Design review: an antibody Fv against a secretion system C-terminal sorting domain-containing protein from the Bacteroidota/Chlorobiota group

Target sequence: MLTYFFAATSSVRESDGALPKEFRLEQNYPNPFNPTTTIAYTLPKRSKVSLKVFDVLGREVATLVNQVQEVGAYRAYFSAHGLTSGMYFYQLRADEFSQTRKMTLLK

Starting Fv, with VH and VL each numbered sequentially: VH: QVQLQQSGPELVKPGASVKISCKASGYVFILFYMSWVKQRPGEGPEWIGRIIPLYGETSSTGKFKDKATLTADKSSNTAYIHLSSLTSEDSAVYFCARGGEENALAYWGQGTTLTVSS VL: DIQMTQSPASLSASVGEAVTITCRLSENVGYNLAWYQQKQGKSPQLLVYRVSNLAEGVPSRFSGSGSGTQFSLKINSLQPEDFGTYYCQHNYGYGSTFGGGTKLEIK

Co-folded model of the target and the binder:
Amino acid sequence: MLTYFFAATSSVRESDGALPKEFRLEQNYPNPFNPTTTIAYTLPKRSKVSLKVFDVLGREVATLVNQVQEVGAYRAYFSAHGLTSGMYFYQLRADEFSQTRKMTLLK
Amino acid sequence: QVQLQQSGPELVKPGASVKISCKASGYVFILFYMSWVKQRPGEGPEWIGRIIPLYGETSSTGKFKDKATLTADKSSNTAYIHLSSLTSEDSAVYFCARGGEENALAYWGQGTTLTVSS
Amino acid sequence: DIQMTQSPASLSASVGEAVTITCRLSENVGYNLAWYQQKQGKSPQLLVYRVSNLAEGVPSRFSGSGSGTQFSLKINSLQPEDFGTYYCQHNYGYGSTFGGGTKLEIK
């Protein structure tokens, strides 16, 4: 069973002068979180981006980003309304780049 | 703990095909990509490609695009590499290795020796 | 394609000595550089990721450094278990390359 929770988020491009030279997915902060956390990532080039949250069974529970984004550093805000305390995973896909990290919801 | 268990050694004739398996345990298999690496005797490792098991999406180097096909079976937590039109140049040890969290390959299978002999 | 030149190709040293292995790349790869150790007949083992972070369980006598196109692995106070072959690797989005290796032997 797939359950979706939508945070009131959009990823926000940071306006610093340095452009990233690599794809990177950061550890969320705060972690553990309740119920909000920030997920930062970078794109070294214009990319088709997907940022999704999964539970321990690999079921998708949220989509935070699903769009084309320009080169830059980004932050996505996640709010875990309706989710139970436990371990979750977030996965960035940007063109062929993929990276998955874990985060802990502690209500 | 993460474990990657590969299938046993293969001895095959030129022109044949072979399928090598990598059974994963100790983590959520479908969420982390699996890479494959070739190493011929006396040589360094050579990255073949990777698969994202959740989607079946692959990326591989141009050298291997027509040689190697990467697949995954989500129900058995097993990744596969299928090697076709084998020649003596394909004789090597083949490794699976898990990436995805730090992009570095922290967990490796024990390797599968492929010998292509005429 | 990114060319990687690892040097030296082989190196002899005594227990207790310090050694440095160098990896040069034709392009700037950001922080996407890792180091591996391989014993004969065994799988490679991750030592360092993202230039300078030690993998779990790796002794502090190992250190990685560098930026841009030139990177180094230093081993202080060599131990008998440190002899083997060392490889650098870049992971560049949907592609990756290993260096040619450095064989470290007992003098």

All structures and binding effects here are model predictions, so experiments might show something different.

1. The first change is VL Y31N, in CDR-L1, where the tyrosine hydrogen-bonds to target E22 through its backbone. The variant is predicted to bind better than the starting design and becomes the incumbent. The asparagine keeps that bond, which needs no aromatic ring. Nearby, VL N32 now bonds to E22 through its own backbone, while VL R50 loses its salt bridge to E22 and approaches the like-charged target R101. These contacts do not explain the gain.

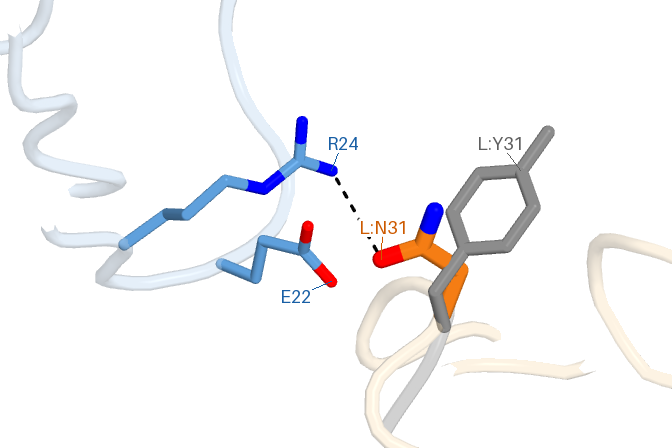
VL Y31N near target E22 and R24, with the old side chain gray, the new one orange and target residues blue. The close-ups each come from a single predicted structure, whose polar contacts are dashed; a bond that most other predictions lack is treated as absent in the text.

2. VH E57I replaces a CDR-H2 glutamate that forms a salt bridge with target R93. This variant scores far below the incumbent. No reliable bound arrangement emerges, so there are no new contacts to inspect. A plausible reading is that a wholly nonpolar side chain is a poor neighbor for the arginine, offering neither a charge nor a hydrogen-bonding group.

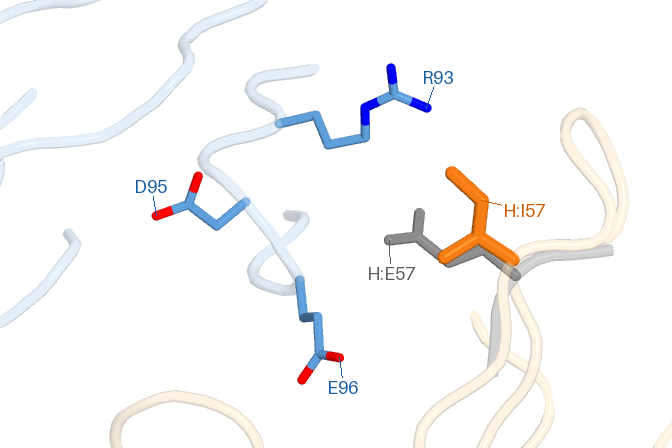
VH E57I with target R93, D95 and E96.

3. VH L31I, E101Y and E102W come together. In CDR-H1, L31 rests against target F54, G58 and F89, and its backbone bonds to Q91 and T100. In CDR-H3, E101 makes a backbone bond to target Q99 and lies against R101 and K102, while E102 pairs with R101. Predicted binding is far worse, and the model cannot place the Fv with confidence. Swapping two acids for bulky aromatics beside basic residues may be costly, as may reshaping the leucine, but the effects cannot be separated.

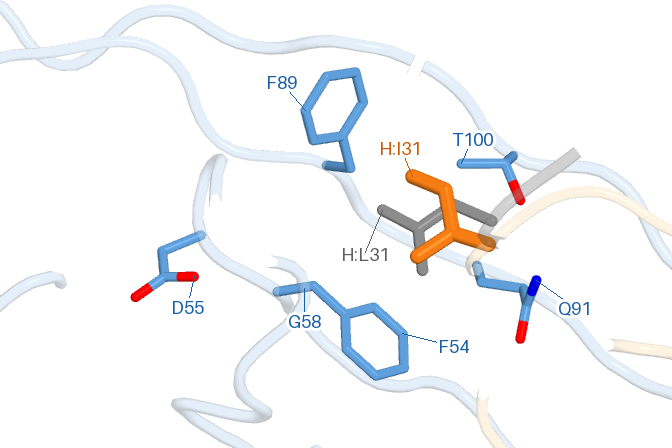
VH L31I with target F54, D55, G58, F89, Q91 and T100.

4. VH I52N alters a CDR-H2 isoleucine that sits against target S98. The variant is predicted to bind worse than the incumbent. The asparagine only grazes target Q91, R93 and S98. VH S59 loses its bond to target E96 and VH L31 leaves G58, although VH E101 gains a salt bridge to R101 and VH N103 a bond to the S98 backbone. In this setting, the amide seems to give up packing without finding a hydrogen-bond partner in return.

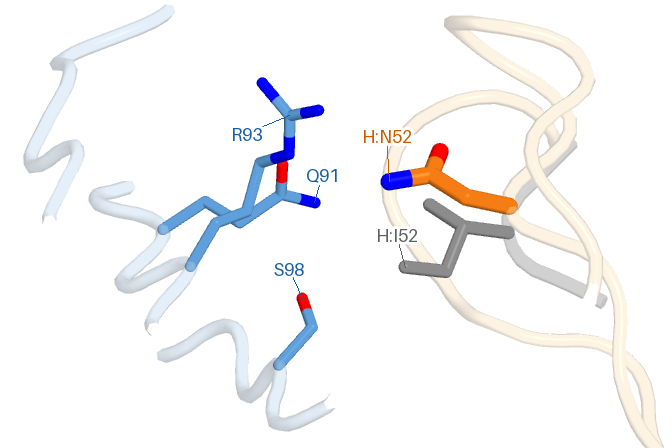
VH I52N with target Q91, R93 and S98.

5. VH L31N is paired with VH Y55T. The leucine occupies the patch around target F54 and F89, and the CDR-H2 tyrosine leans on target R93. The pair scores far below the incumbent, with no dependable docking. A polar amide would be a poor match for two phenylalanines, and threonine may be too short to reach the arginine. Either or both could be responsible.

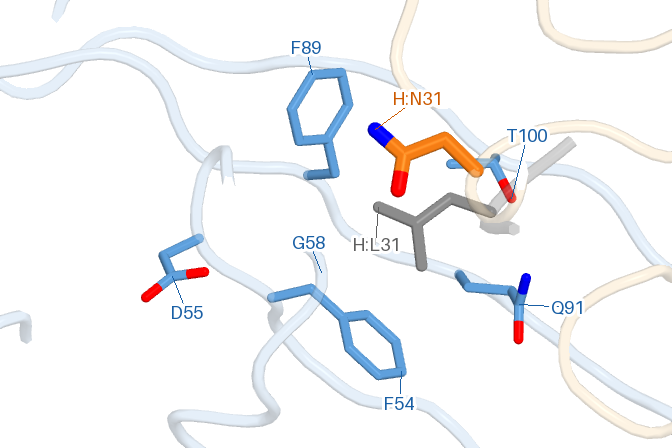
VH L31N, with the variant overlaid on the earlier design's pose, beside target F54, D55, G58, F89, Q91 and T100.

6. This variant combines VH Y33E, VH G100D and VL G30L. VH Y33 only brushes target S98, VH G100 has no persistent target contact, and VL G30 lightly touches target K21 and E22. It is predicted to bind better, and all three changes pass into the new incumbent. The leucine now packs against K21 and E22, while VH E33 and D100 make as little contact as their predecessors. VH E102 gains a salt bridge to target R24, VL R50 regains its bridge to E22, and VH N103 bonds to the S98 backbone. VL N31 and N32 lose their backbone bonds to E22, and VH L31 leaves G58. Covering the aliphatic stems of K21 and E22 may help, as may extra negative charge against a largely basic surface, but no single change can be credited.

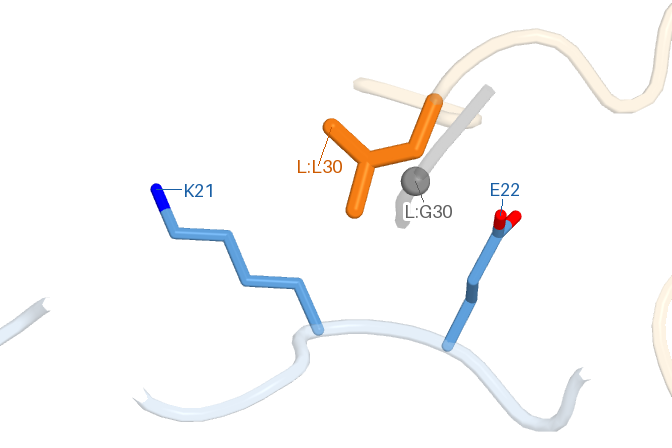
VL G30L with target K21 and E22.

7. Next come VH L31F, VH E102L and VL Y94F. The leucine contacts target F54 and F89, the glutamate bridges R24 and R101, and the CDR-L3 tyrosine skims E96. The result scores far below the incumbent. VH F31 spreads across target F54, G58, F89 and T100 but lacks the backbone bond to Q91, and its neighbors VH V28, I30 and F32 each lose packing. VH L102 gives up both salt bridges and hardly reaches Q99, while VL F94 settles against E96. Crowding in CDR-H1 and the lost charge pairing are the likeliest costs.

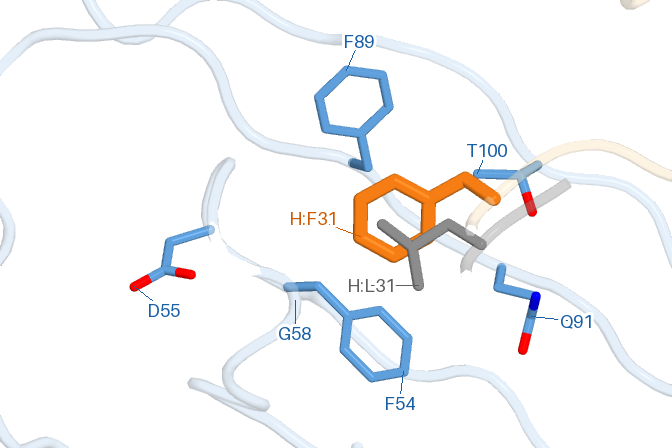
VH L31F with target F54, D55, G58, F89, Q91 and T100.

8. VL V29T changes a CDR-L1 residue that has no lasting contact with the target. Predicted binding is about the same, and the incumbent stays. The similarly shaped threonine also remains clear of the target. The salt bridges from VH E102 to target R24 and from VL R50 to target E22 disappear, which suggests that these two contribute little or form only intermittently.

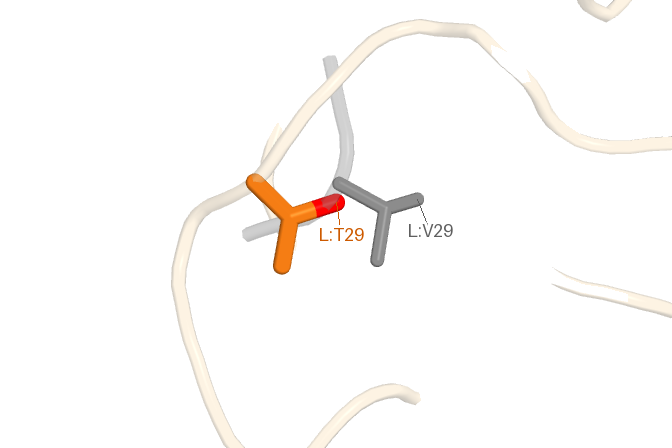
VL V29T, with no target residue close enough to be drawn.

9. VH I30S and VH Y55Q replace residues that lie against target G58 and R93, respectively. The variant scores level with the incumbent and is not kept. The serine scarcely meets G58. The glutamine still packs against R93 and adds a hydrogen bond to target Q91, while VH L31 loses its own bond to Q91. Position 55 apparently can do without a ring here, perhaps because a long polar side chain covers similar ground.

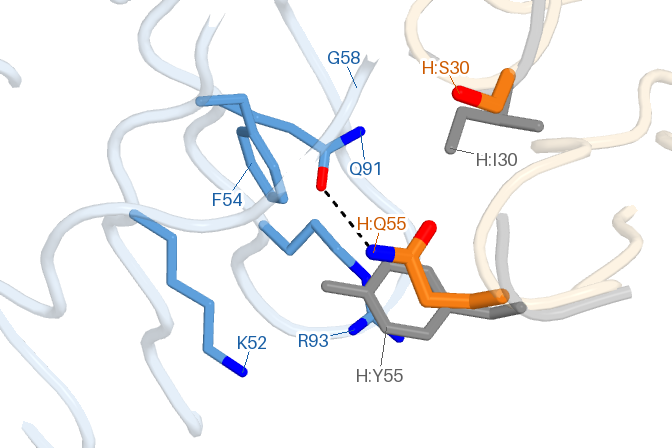
VH Y55Q and I30S with target K52, F54, G58, Q91 and R93.

10. VH F32W is combined with VL Y94F. The CDR-H1 phenylalanine contacts target F89 and T100, and the tyrosine just reaches target E96. This variant is predicted to bind better and takes over as the incumbent with both changes. The tryptophan keeps the same partners, VL F94 packs against E96, and VL Y92 gains a hydrogen bond to the backbone of target K21. The larger indole may cover F89 more fully, and losing the hydroxyl may let the VL ring sit closer, though their shares are unknown. Since Y94F also appears in variant 7, it is at least not enough to offset the other changes there.

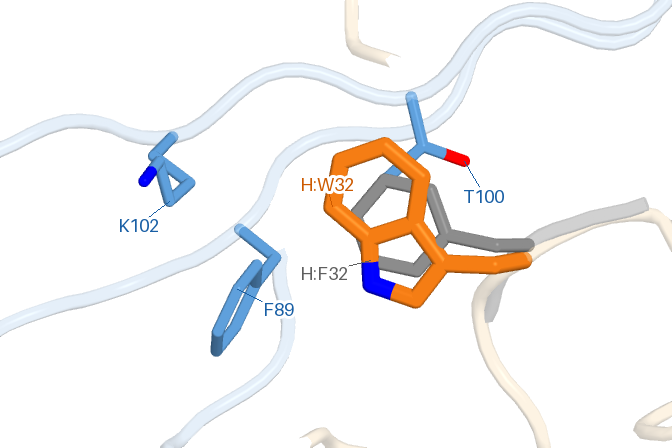
VH F32W with target F89, T100 and K102.

11. VH I52N returns, now with VH E57T. In the incumbent, the isoleucine packs against target S98 and the glutamate pairs with R93. There is no clear difference in predicted binding, so neither change is carried forward. This time the asparagine hydrogen-bonds to target Q91 and S98, while the threonine makes only faint contact with R93. VH E33 also bonds to S98 and VL F94 reaches target F97, but VH V28 and I30 lose their packing. The new bonds may offset these losses. Compared with variants 2 and 4, this suggests that the R93 salt bridge is dispensable in some settings and that the value of N52 depends on its surroundings.

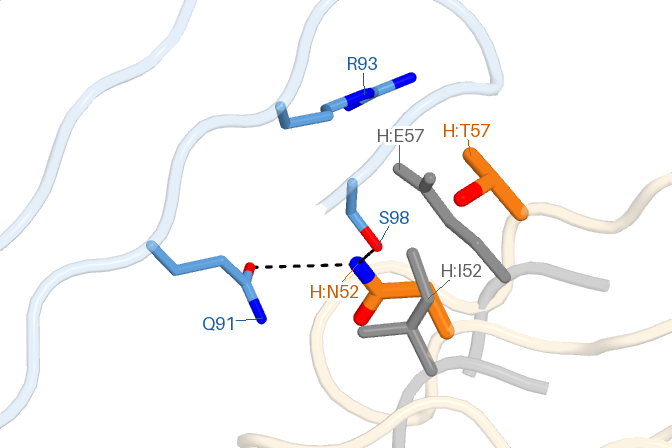
VH I52N and E57T with target Q91, R93 and S98.

12. VH L31F, W32F and N103F put phenylalanine at three positions. L31 contacts target F54 and F89, W32 covers F89 and T100, and N103, in CDR-H3, bonds to the S98 backbone. The variant is predicted to bind far worse. F31 again touches more of the target, but now has neither backbone bond, and VH V28 and I30 again lose packing. F32 retains only F89, and F103 trades its hydrogen bond for contact with target F97 and Q99. New contacts from VH Y55 and VL Y92 do not compensate. The echo of variant 7 suggests that a ring at position 31 unseats CDR-H1, although the other changes may share the blame.

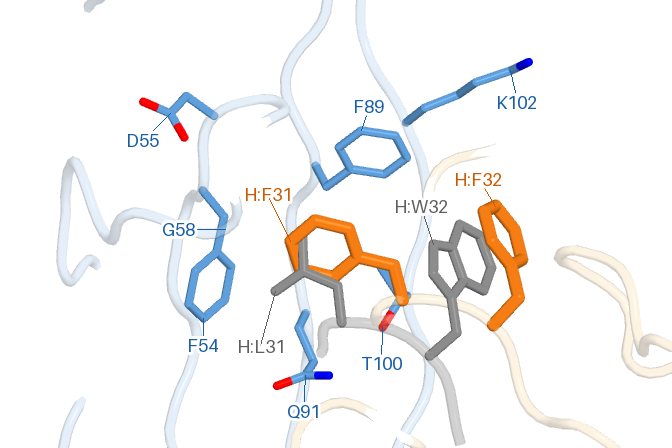
VH L31F and W32F with target F54, D55, G58, F89, Q91, T100 and K102.

13. VH L31V, Y55M and S59N affect the leucine on target F54 and F89, the tyrosine on R93, and a CDR-H2 serine that hydrogen-bonds to E96. Together they score far below the incumbent. The valine keeps the leucine's partners and both backbone bonds, and adds packing against T100. The methionine and asparagine, however, are nearly out of touch with R93 and E96. A weaker CDR-H2 grip is the visible loss, though the shorter valine may also fill its patch less well.

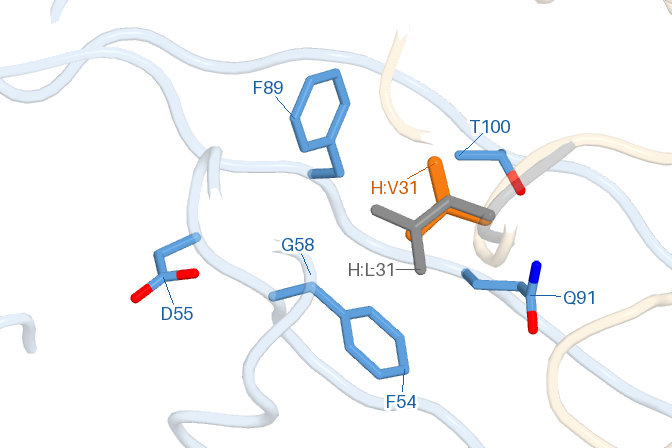
VH L31V with target F54, D55, G58, F89, Q91 and T100.

14. VH I30K replaces the CDR-H1 isoleucine that rests on target G58. Predicted binding is essentially unchanged, and the incumbent stands. The lysine keeps that packing and adds a hydrogen bond to the G58 backbone. Together with the serine in variant 9, this points to a tolerant position, probably exposed enough that an extra bond gains little over bonding to water.

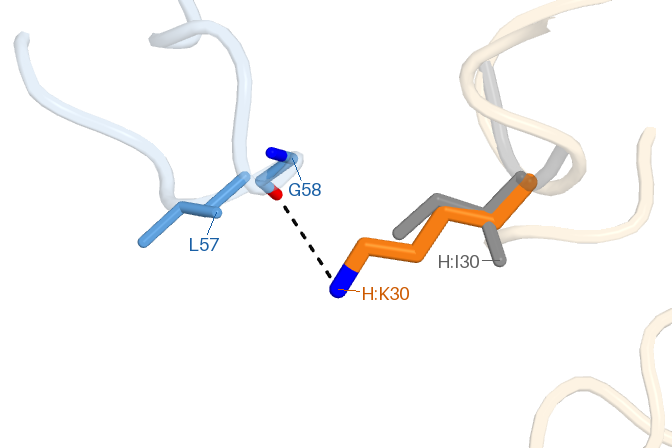
VH I30K with target L57 and G58.

15. VH N103S shortens the side chain that hydrogen-bonds to the backbone of target S98. The variant scores below the incumbent. The serine loses that bond and only grazes target Q99. VH E33 also loses its packing on S98, and VL Y92 its bond to the K21 backbone. Serine is probably too short to reach the strand, so reach seems to matter here as well as polarity.

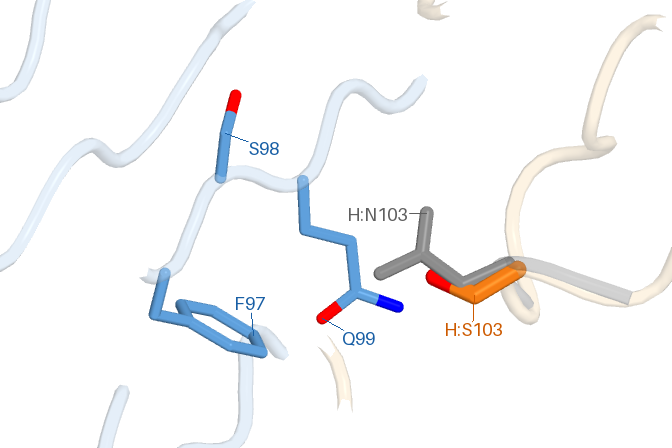
VH N103S with target F97, S98 and Q99.

The best design overall is variant 10, which carries VH F32W, Y33E and G100D with VL G30L, Y31N and Y94F. It is predicted to bind far better than the starting Fv, and its interface is modelled with confidence.

Final sequence: VH: QVQLQQSGPELVKPGASVKISCKASGYVFILWEMSWVKQRPGEGPEWIGRIIPLYGETSSTGKFKDKATLTADKSSNTAYIHLSSLTSEDSAVYFCARGDEENALAYWGQGTTLTVSS VL: DIQMTQSPASLSASVGEAVTITCRLSENVLNNLAWYQQKQGKSPQLLVYRVSNLAEGVPSRFSGSGSGTQFSLKINSLQPEDFGTYYCQHNYGFGSTFGGGTKLEIK

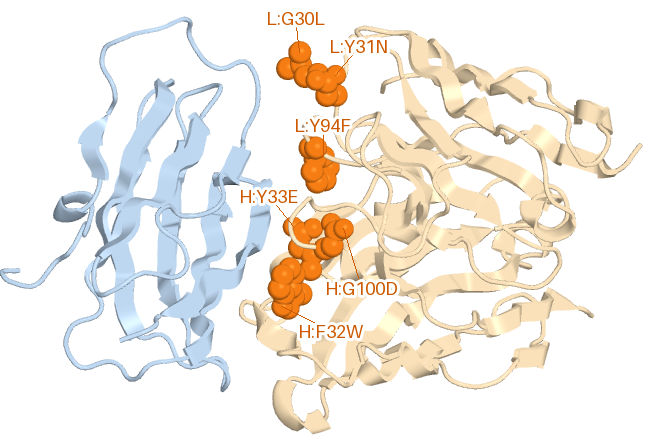
The whole final complex, with the target pale blue, the binder pale orange and side chains that differ from the start as orange spheres.

The predictions favor a hydrophobic anchor on target F54, F89 and T100, formed by leucine at VH 31 and a large aromatic at VH 32, with VH V28 and L54 alongside. Every variant that replaces L31 scores far lower, although none changes it alone. Along the target strand from S98 to K102, they favor asparagine at VH 103 for its backbone-directed bond, and retaining the glutamates at VH 101 and 102 beside the basic R101 and K102.

Around target R93 and E96, the favored side chains can make polar contacts: tyrosine or glutamine at VH 55, glutamate at VH 57 and serine at VH 59. Isoleucine is the safer choice at VH 52, though N52 with T57 is tolerated. Leucine at VL 30 and phenylalanine at VL 94 add packing against target K21, E22 and E96, each as part of a favorable combination, and asparagine is preferred to tyrosine at VL 31. VH 30 and VL 29 show some latitude. The predictions argue against isoleucine at VH 57, serine at VH 103, and combinations that disturb VH L31 while removing the CDR-H3 acids or the CDR-H2 contacts.